The target was a bacterial protein, the plasmid maintenance system killer.

Target sequence: MIENFKDRRLKRLYERADRSKIQADLVDKVERILARLEQALVIEDMDLPGYRLHSLKGDLKGFWSVSISGNWRVIFRFENGKARDVEMIDYH

Starting minibinder sequence: MILTPAERRQVRREIRSAYRRLKFIANLNLRQQREEPNPARLRAYRRAQRILRELARWIRSGAAEGAEGVLARAQRTIDRFAGFILARD

The predicted pose of the binder on its target:
Amino acid sequence: MIENFKDRRLKRLYERADRSKIQADLVDKVERILARLEQALVIEDMDLPGYRLHSLKGDLKGFWSVSISGNWRVIFRFENGKARDVEMIDYH
Amino acid sequence: MILTPAERRQVRREIRSAYRRLKFIANLNLRQQREEPNPARLRAYRRAQRILRELARWIRSGAAEGAEGVLARAQRTIDRFAGFILARD
Repeated sequence: MIENFKDRRLKRLYERADRSKIQADLVDKVERILARLEQALVIEDMDLPGYRLHSLKGDLKGFWSVSISGNWRVIFRFENGKARDVEMIDYH
Repeated sequence: MILTPAERRQVRREIRSAYRRLKFIANLNLRQQREEPNPARLRAYRRAQRILRELARWIRSGAAEGAEGVLARAQRTIDRFAGFILARD
């Protein structure tokens, strides 16, 4: 279950169905990732083909990452079936 | 069933959460219905609309006792929609 968003683009997509703030070639995958994240009970529920689920280190320690496309990722904290601080980042 | 104040607050959070979650996944499925019509998805969407109106009444009323039925129906409908979405992953 998604508890909050750090990213205004994702919040607008989730709450208002506003797709206009996310690149058109990414937005369908972002919606699918959010739908999966909403249903996740344990972090392993996010371990799908192509998602490249992994934990982050350093300044982002405590975050998980799944791939959108290319260098784009959704990152989030996950505990007790809840996702927090959900954000999309361009990692290049 | 009589709820403590803490239990009441938790049920109220669950009602609001169910509303947001069902609304999100139903809207996503409506877009997919336009692209790839599916009678089962349309039936689930109509069911979702009824449940969302019910949840909205629960939200407005401030009540918590007796919400387990609507919450269970919302969760089953969310799970149905998740099935449509995740089958395409």

Nothing here was measured experimentally; the structures and the effects on binding are all computational predictions.

Our first mutant combined S17W, R21Y and F24M, and the prediction listed their effect on binding as strongly unfavorable. All three sat in the binder's first helix. S17 had only grazed target M1, but R21 had rested against M1 and formed a salt bridge with target E38, while F24 had nestled among target Y14, L34 and A35. The mutant could not be placed on the target with confidence. Losing a charge pair and an aromatic ring together was a plausible cause. The starting design remained the template, meaning the best design so far, on which the next mutant was built.

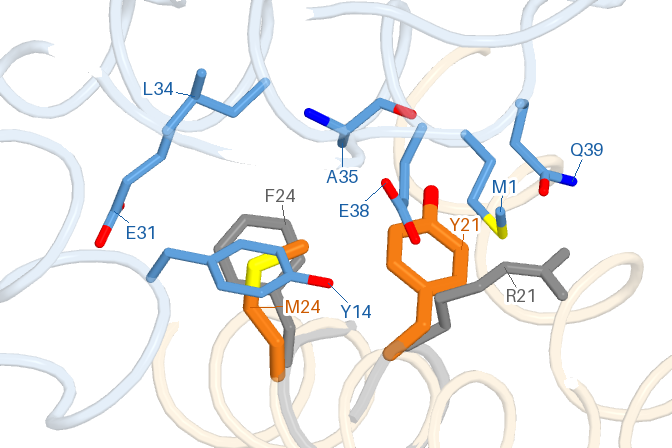
R21Y and F24M, overlaid on the earlier pose near target M1, Y14, L34, A35 and E38, with old side chains gray, new ones orange and target residues blue. Throughout, dashed lines are the polar contacts of just the one model drawn; the text counts only contacts that most of the models share.

It seemed that D79N and A82T, when placed in the template, were inconsequential for predicted binding. Both positions lay in the binder's third helix, facing target Q39. Asparagine at 79 touched it as lightly as aspartate had, while threonine at 82 kept the alanine's contact and added a hydrogen bond. That bond brought no evident gain, perhaps because polar groups must give up water to pair with each other. The template stayed as it was.

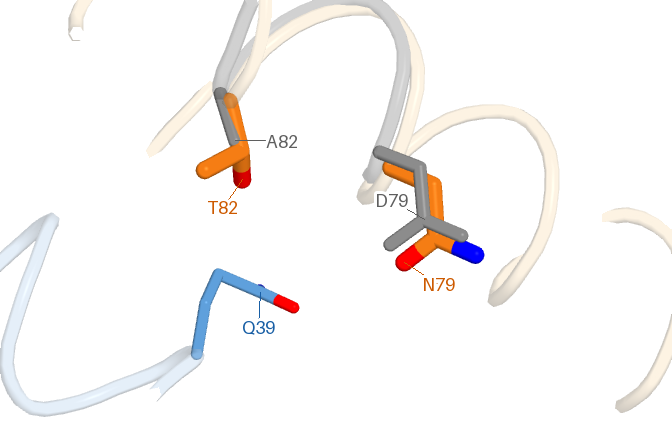
A82T and D79N beside target Q39.

Our model suggested that N29A with R88G enhanced recognition of the target. Position 29, in the first helix, made no lasting contact as either asparagine or alanine. R88, in the binder's terminal loop, had held a positive charge close to target R32, whereas glycine merely brushed that residue. Relief of charge repulsion was the likeliest explanation, although neither mutation was tested alone. Both were carried forward in the new template.

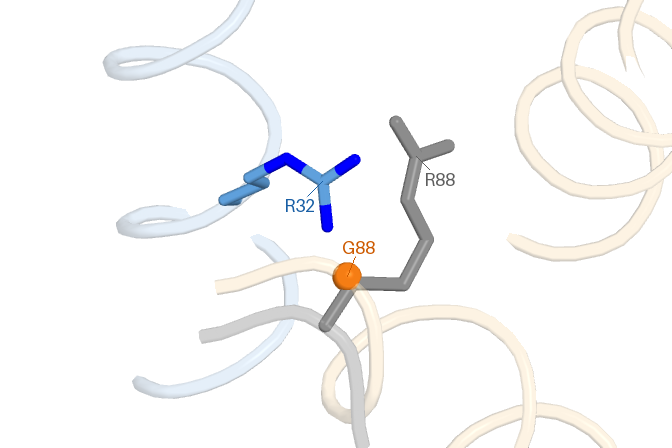
R88G beside target R32.

Carrying R31W and L86Q, the binder was expected to attach much less firmly. In the first helix, R31 had formed a salt bridge with target E31 while lying against the like-charged target R19. Tryptophan kept the R19 contact but could not make the bridge. In the third helix, L86 had packed against target A35 and R36, and glutamine only skimmed target R32, R36 and L48. Binder I85 picked up contacts with target R32 and A35, apparently too little compensation, and neither mutation was kept.

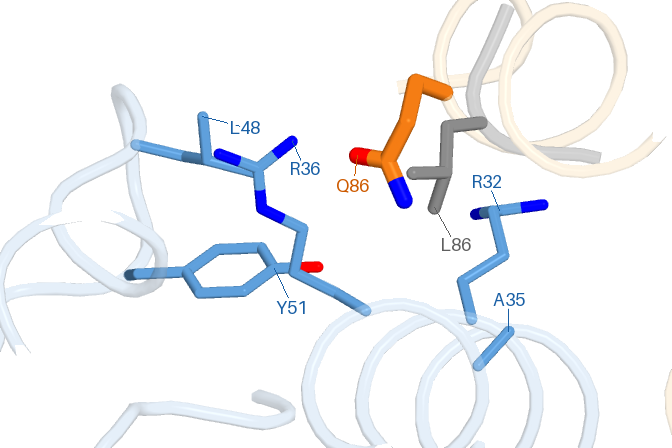
L86Q among target R32, A35, R36, L48 and Y51.

For L28V, R31W and L86M together, the computed effect on binding was unfavorable. Valine at 28, in the first helix, still met target E31, and methionine at 86 preserved the packing against target A35 and R36. Tryptophan again gave up the salt bridge to target E31. Elsewhere, binder I25 and I78 gained contacts, while I85 lost its backbone hydrogen bond to target R32. The penalty was milder than in the previous mutant, possibly because position 86 stayed hydrophobic, but the template was unchanged.

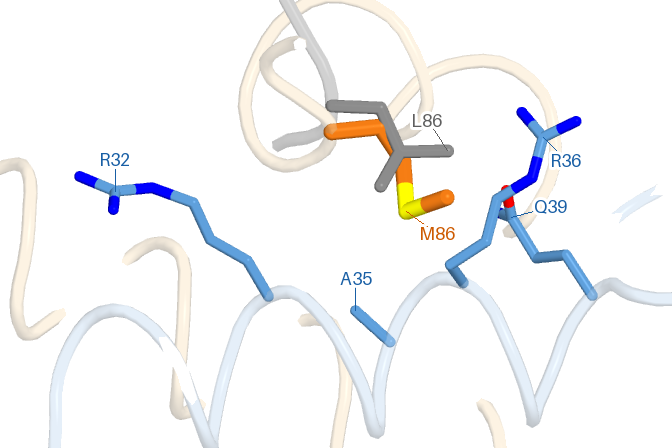
L86M with target R32, A35, R36 and Q39.

Placed alone in the template, I85E appeared unfavorable to modelled binding. This third-helix isoleucine had made a backbone hydrogen bond to target R32, and glutamate held no stable contact at all. Its neighbors suffered too, as binder A82 came away from target Q39 and binder L86 from target R36. An acid might look attractive near those arginines, but it seemed to shift how the helix sat, and new packing in the first helix did not make up the difference. I85 was retained.

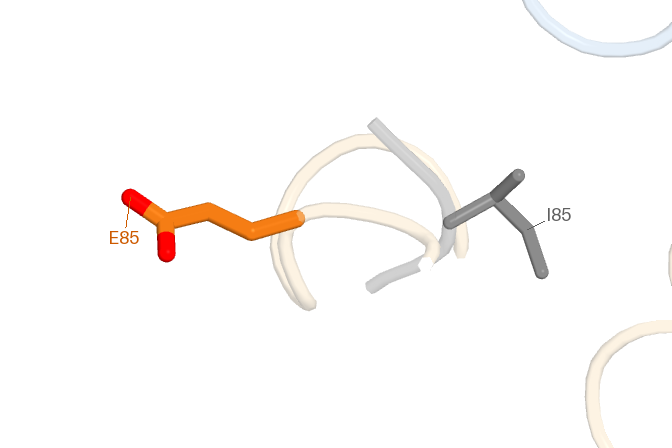
I85E, with the earlier binder superimposed on the new pose.

The model suggested that L28Y, Q32S and I85W together left recognition of the target about the same. Tyrosine at 28 reached beyond target E31 to R32 and A35, while serine at 32 lost a faint contact with target R32. Tryptophan at 85 exchanged the backbone hydrogen bond for glancing contacts with target A35 and Q39. Binder I25 packed more extensively, but binder D89 lost its salt bridge to target R32. Gains and losses may have cancelled, and the template stood.

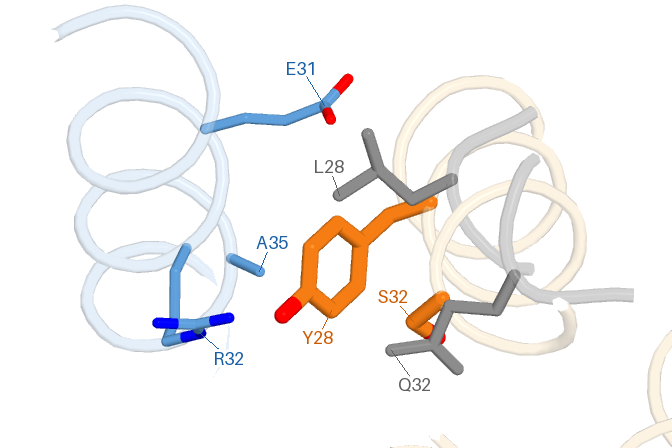
L28Y and Q32S near target E31, R32 and A35.

With F24L, L28F and R31K, the binder was predicted to hold the target far less firmly. Each first-helix change looked conservative, since the two hydrophobic positions stayed hydrophobic and the positive charge stayed positive. Yet no reliable bound arrangement emerged. The fit of F24 against target Y14, L34 and A35, or of L28 and R31 against target E31, may have depended on shape as well as chemical class. The set was dropped.

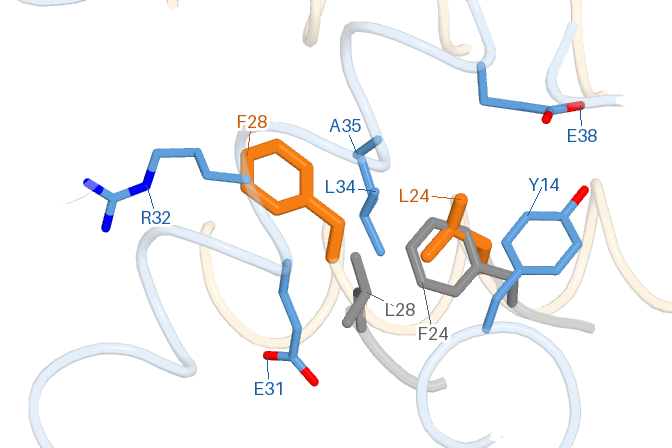
F24L and L28F with target Y14, E31, R32, L34, A35 and E38.

The prediction for F24R alone put its effect on binding down as severely unfavorable. The phenylalanine ring had occupied the largely nonpolar patch formed by target Y14, L34 and A35, and with arginine there, the binder had no convincing position on the target. This mutant isolated position 24. Burying a charge against such a surface is costly, which probably explained the result despite the target glutamates nearby. The template kept F24.

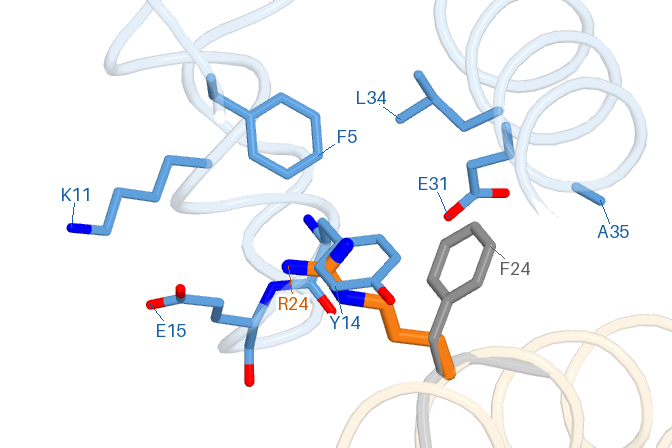
F24R, overlaid on the earlier pose among target residues including Y14, E15, E31, L34 and A35.

It seemed that F24R, R31K and Q32D, introduced together, were also highly unfavorable to predicted binding. Once more the complex was too uncertain to read new contacts from. Along with the ring at 24, this mutant replaced the arginine that had paired with target E31 and a glutamine that had lightly touched target R32. Because F24R had been so damaging by itself, we learned little about its two companions, and none of the three was adopted.

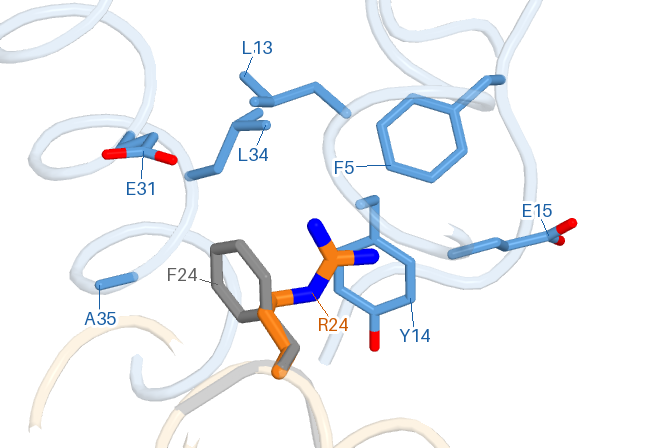
F24R, superimposed on the earlier pose near target F5, L13, Y14, L34 and A35.

Our model indicated that R20K, I25F and L86V improved recognition of the target. Lysine at 20, in the first helix, grazed target Y14 and E15 just as arginine had. Farther along that helix, I25 had scarcely reached target A35, whereas phenylalanine spread across A35, E38 and Q39. Binder N27 also gained a contact with target A17. On the other side of the balance, valine at 86 lost the leucine's packing, and binder I85 lost its backbone hydrogen bond. The broad ring at 25 was the most plausible source of the gain, though it was not isolated. All three mutations entered the template.

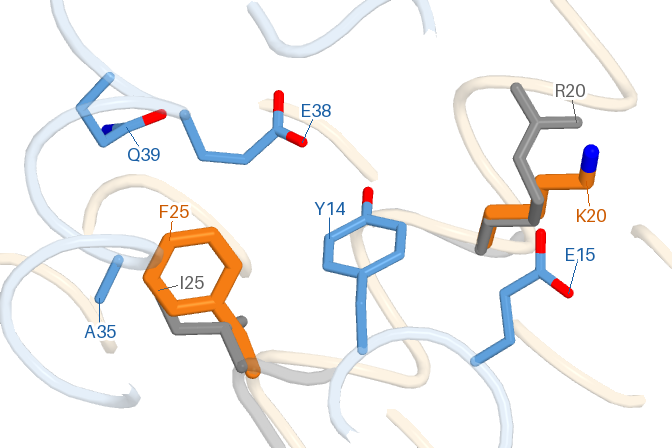
I25F and R20K with target Y14, E15, A35, E38 and Q39.

Bearing D79K and A82S, the binder was expected to attach less firmly. In this template, D79 made a hydrogen bond to target Q39, and A82 sat against the same glutamine. Lysine made no persistent contact, and serine kept only a slight one. Binder K20 gained a salt bridge to target E15, and binder I78 a backbone hydrogen bond to target Q39, but the weaker side-chain contacts from the third helix seemed to matter more. The pair was set aside.

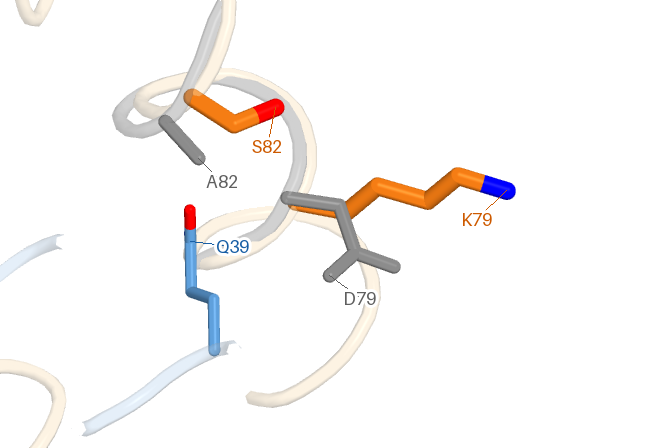
A82S and D79K beside target Q39.

The calculation for R21Y with I78M gave their effect on binding as very unfavorable. R21 had supplied packing against target M1 and E38 and the salt bridge to E38, while I78, in the third helix, had only brushed target Q39. The mutant found no dependable placement. As in our first mutant, a neutral tyrosine had replaced the arginine, which pointed toward the lost charge pair without proving it responsible. The template did not change.

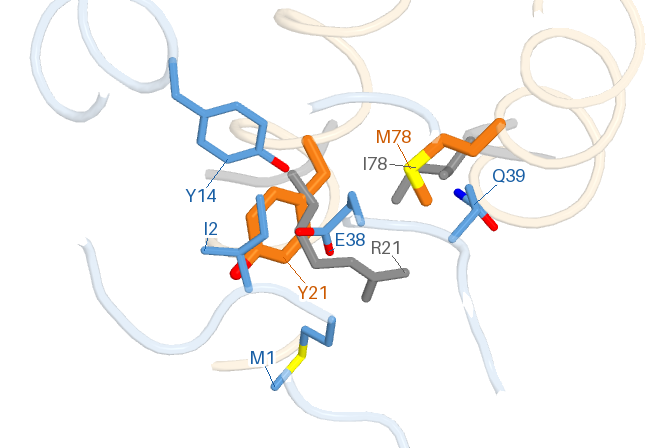
R21Y and I78M with target M1, I2, Y14, E38 and Q39.

When placed in the template, V86L appeared favorable to computed binding. Valine had made no sustained contact from the third helix, and leucine restored the packing against target A35 and R36. Leucine reaches one carbon farther and is generally more comfortable in a helix, and either property could have helped. The result also implied that the earlier gain from R20K, I25F and L86V had come in spite of the valine. This mutant became the template.

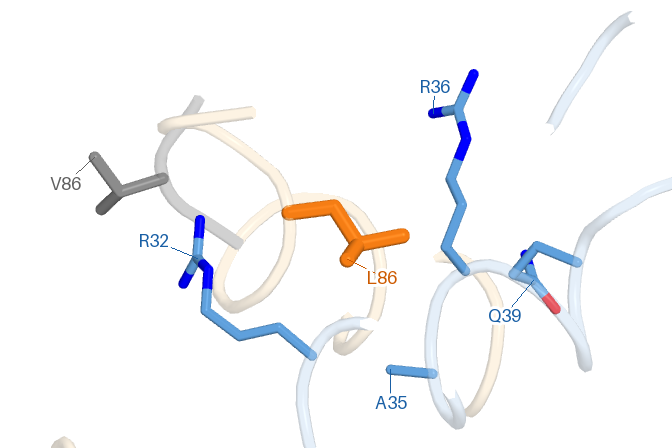
V86L near target R32, A35, R36 and Q39, with the earlier binder overlaid on the new pose.

Our model suggested that K20R with F25S hindered recognition of the target. K20 had by now formed a salt bridge with target E15, whereas arginine only skimmed target E3, Y14 and E15. Serine at 25 lost all of the ring's contact with target A35, E38 and Q39, and the hydrogen bond from binder D79 to Q39 went as well. A small polar side chain probably left that surface uncovered, though the lost salt bridge could have contributed. Neither mutation went forward.

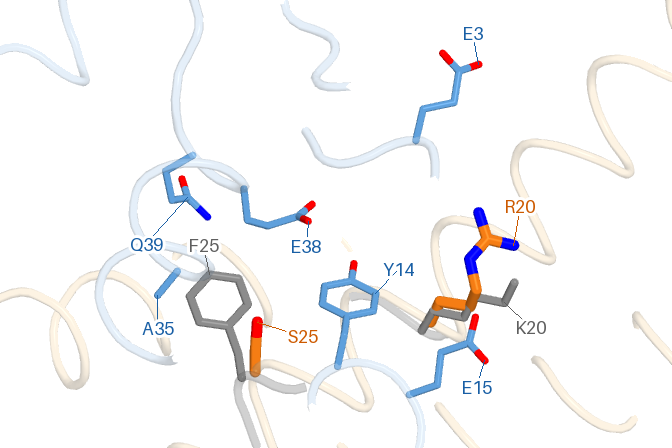
K20R and F25S with target E3, Y14, E15, A35, E38 and Q39.

Carrying R21F, F25S and I78M, the binder was predicted to attach far less firmly. Phenylalanine at 21 lay against target Y14, A35, E38 and Q39, but could not form the arginine's salt bridge. Serine at 25 again lost the ring's contacts, and methionine at 78 remained marginal beside target Q39. Binder F24 and I85 gained packing, while N27, A82 and L86 each lost some, and binder E35 came near the like-charged target D28. A ring at 21 apparently could not stand in for both a charge there and a ring at 25, so the template was kept.

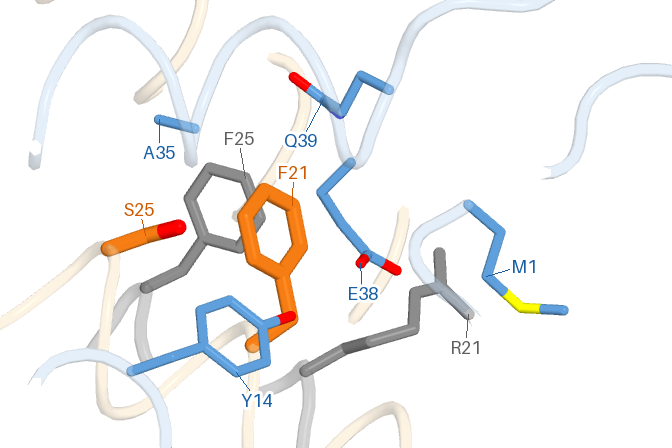
R21F and F25S with target M1, Y14, A35, E38 and Q39.

For L86Y, the predicted effect on binding was unfavorable. Leucine had packed against target A35 and R36. Tyrosine instead made a hydrogen bond to the backbone of target A35 and leaned on R36 and Q39, while binder I85 gained a contact with A35. These contacts looked reasonable and did not explain the decline, although the larger, more polar ring may have fitted less comfortably. Leucine stayed.

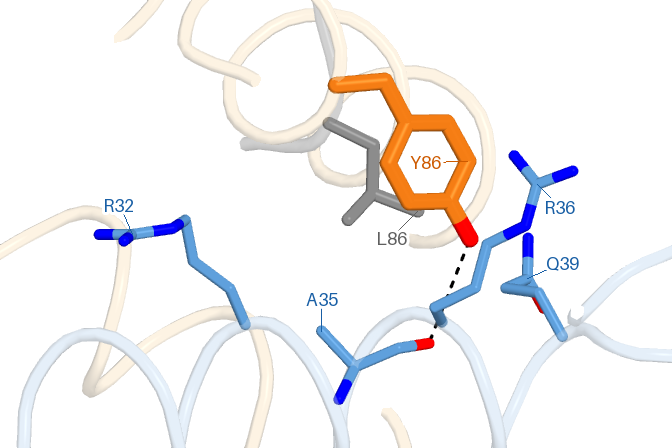
L86Y among target R32, A35, R36 and Q39.

The best design overall was therefore the template that emerged from V86L. It differed from the start by R20K, I25F, N29A and R88G, ranked far above it in predicted binding, and had a confidently modelled interface.

Final sequence: MILTPAERRQVRREIRSAYKRLKFFANLALRQQREEPNPARLRAYRRAQRILRELARWIRSGAAEGAEGVLARAQRTIDRFAGFILAGD

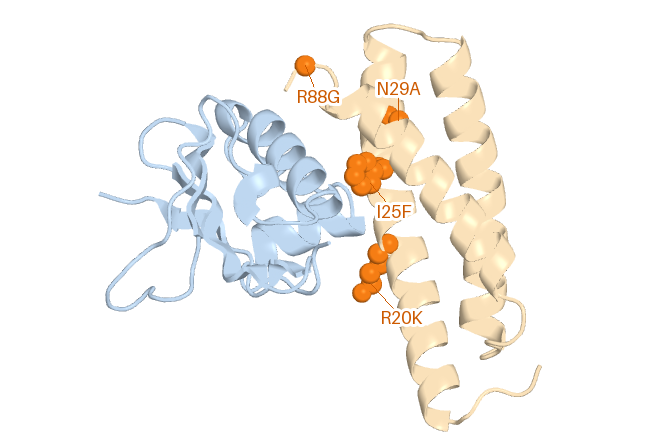
The whole final complex, with the target pale blue, the binder pale orange and the side chains that differ from the start as orange spheres.

So what did this target want from a binder? On the first helix, the predictions favored phenylalanine at 24, against target Y14, L34 and A35, and a second phenylalanine at 25, across target A35, E38 and Q39. Around those rings they favored positive side chains paired with the target's glutamates: binder R21 with E38, binder R31 with E31 and, less certainly, binder K20 with E15. Binder N27 and L28 added packing against target A17 and E31.

On the third helix, the predictions preferred leucine at 86 to valine or tyrosine for covering target A35 and R36. Binder D79 and A82 suited target Q39, with asparagine and threonine tolerated as a pair. In the terminal loop, the favored arrangement near target R32 was an acid at 89 with no positive charge at 88.

The clearest things to avoid, from single mutations, were arginine at 24 and glutamate at 85. Combined mutations also argued against trading the arginines at 21 or 31 for aromatic rings, and against shrinking 25 to serine. Extra contacts alone did not ensure better predicted binding, and the model favored well-fitted hydrophobic side chains around target A35, bordered by complementary charges.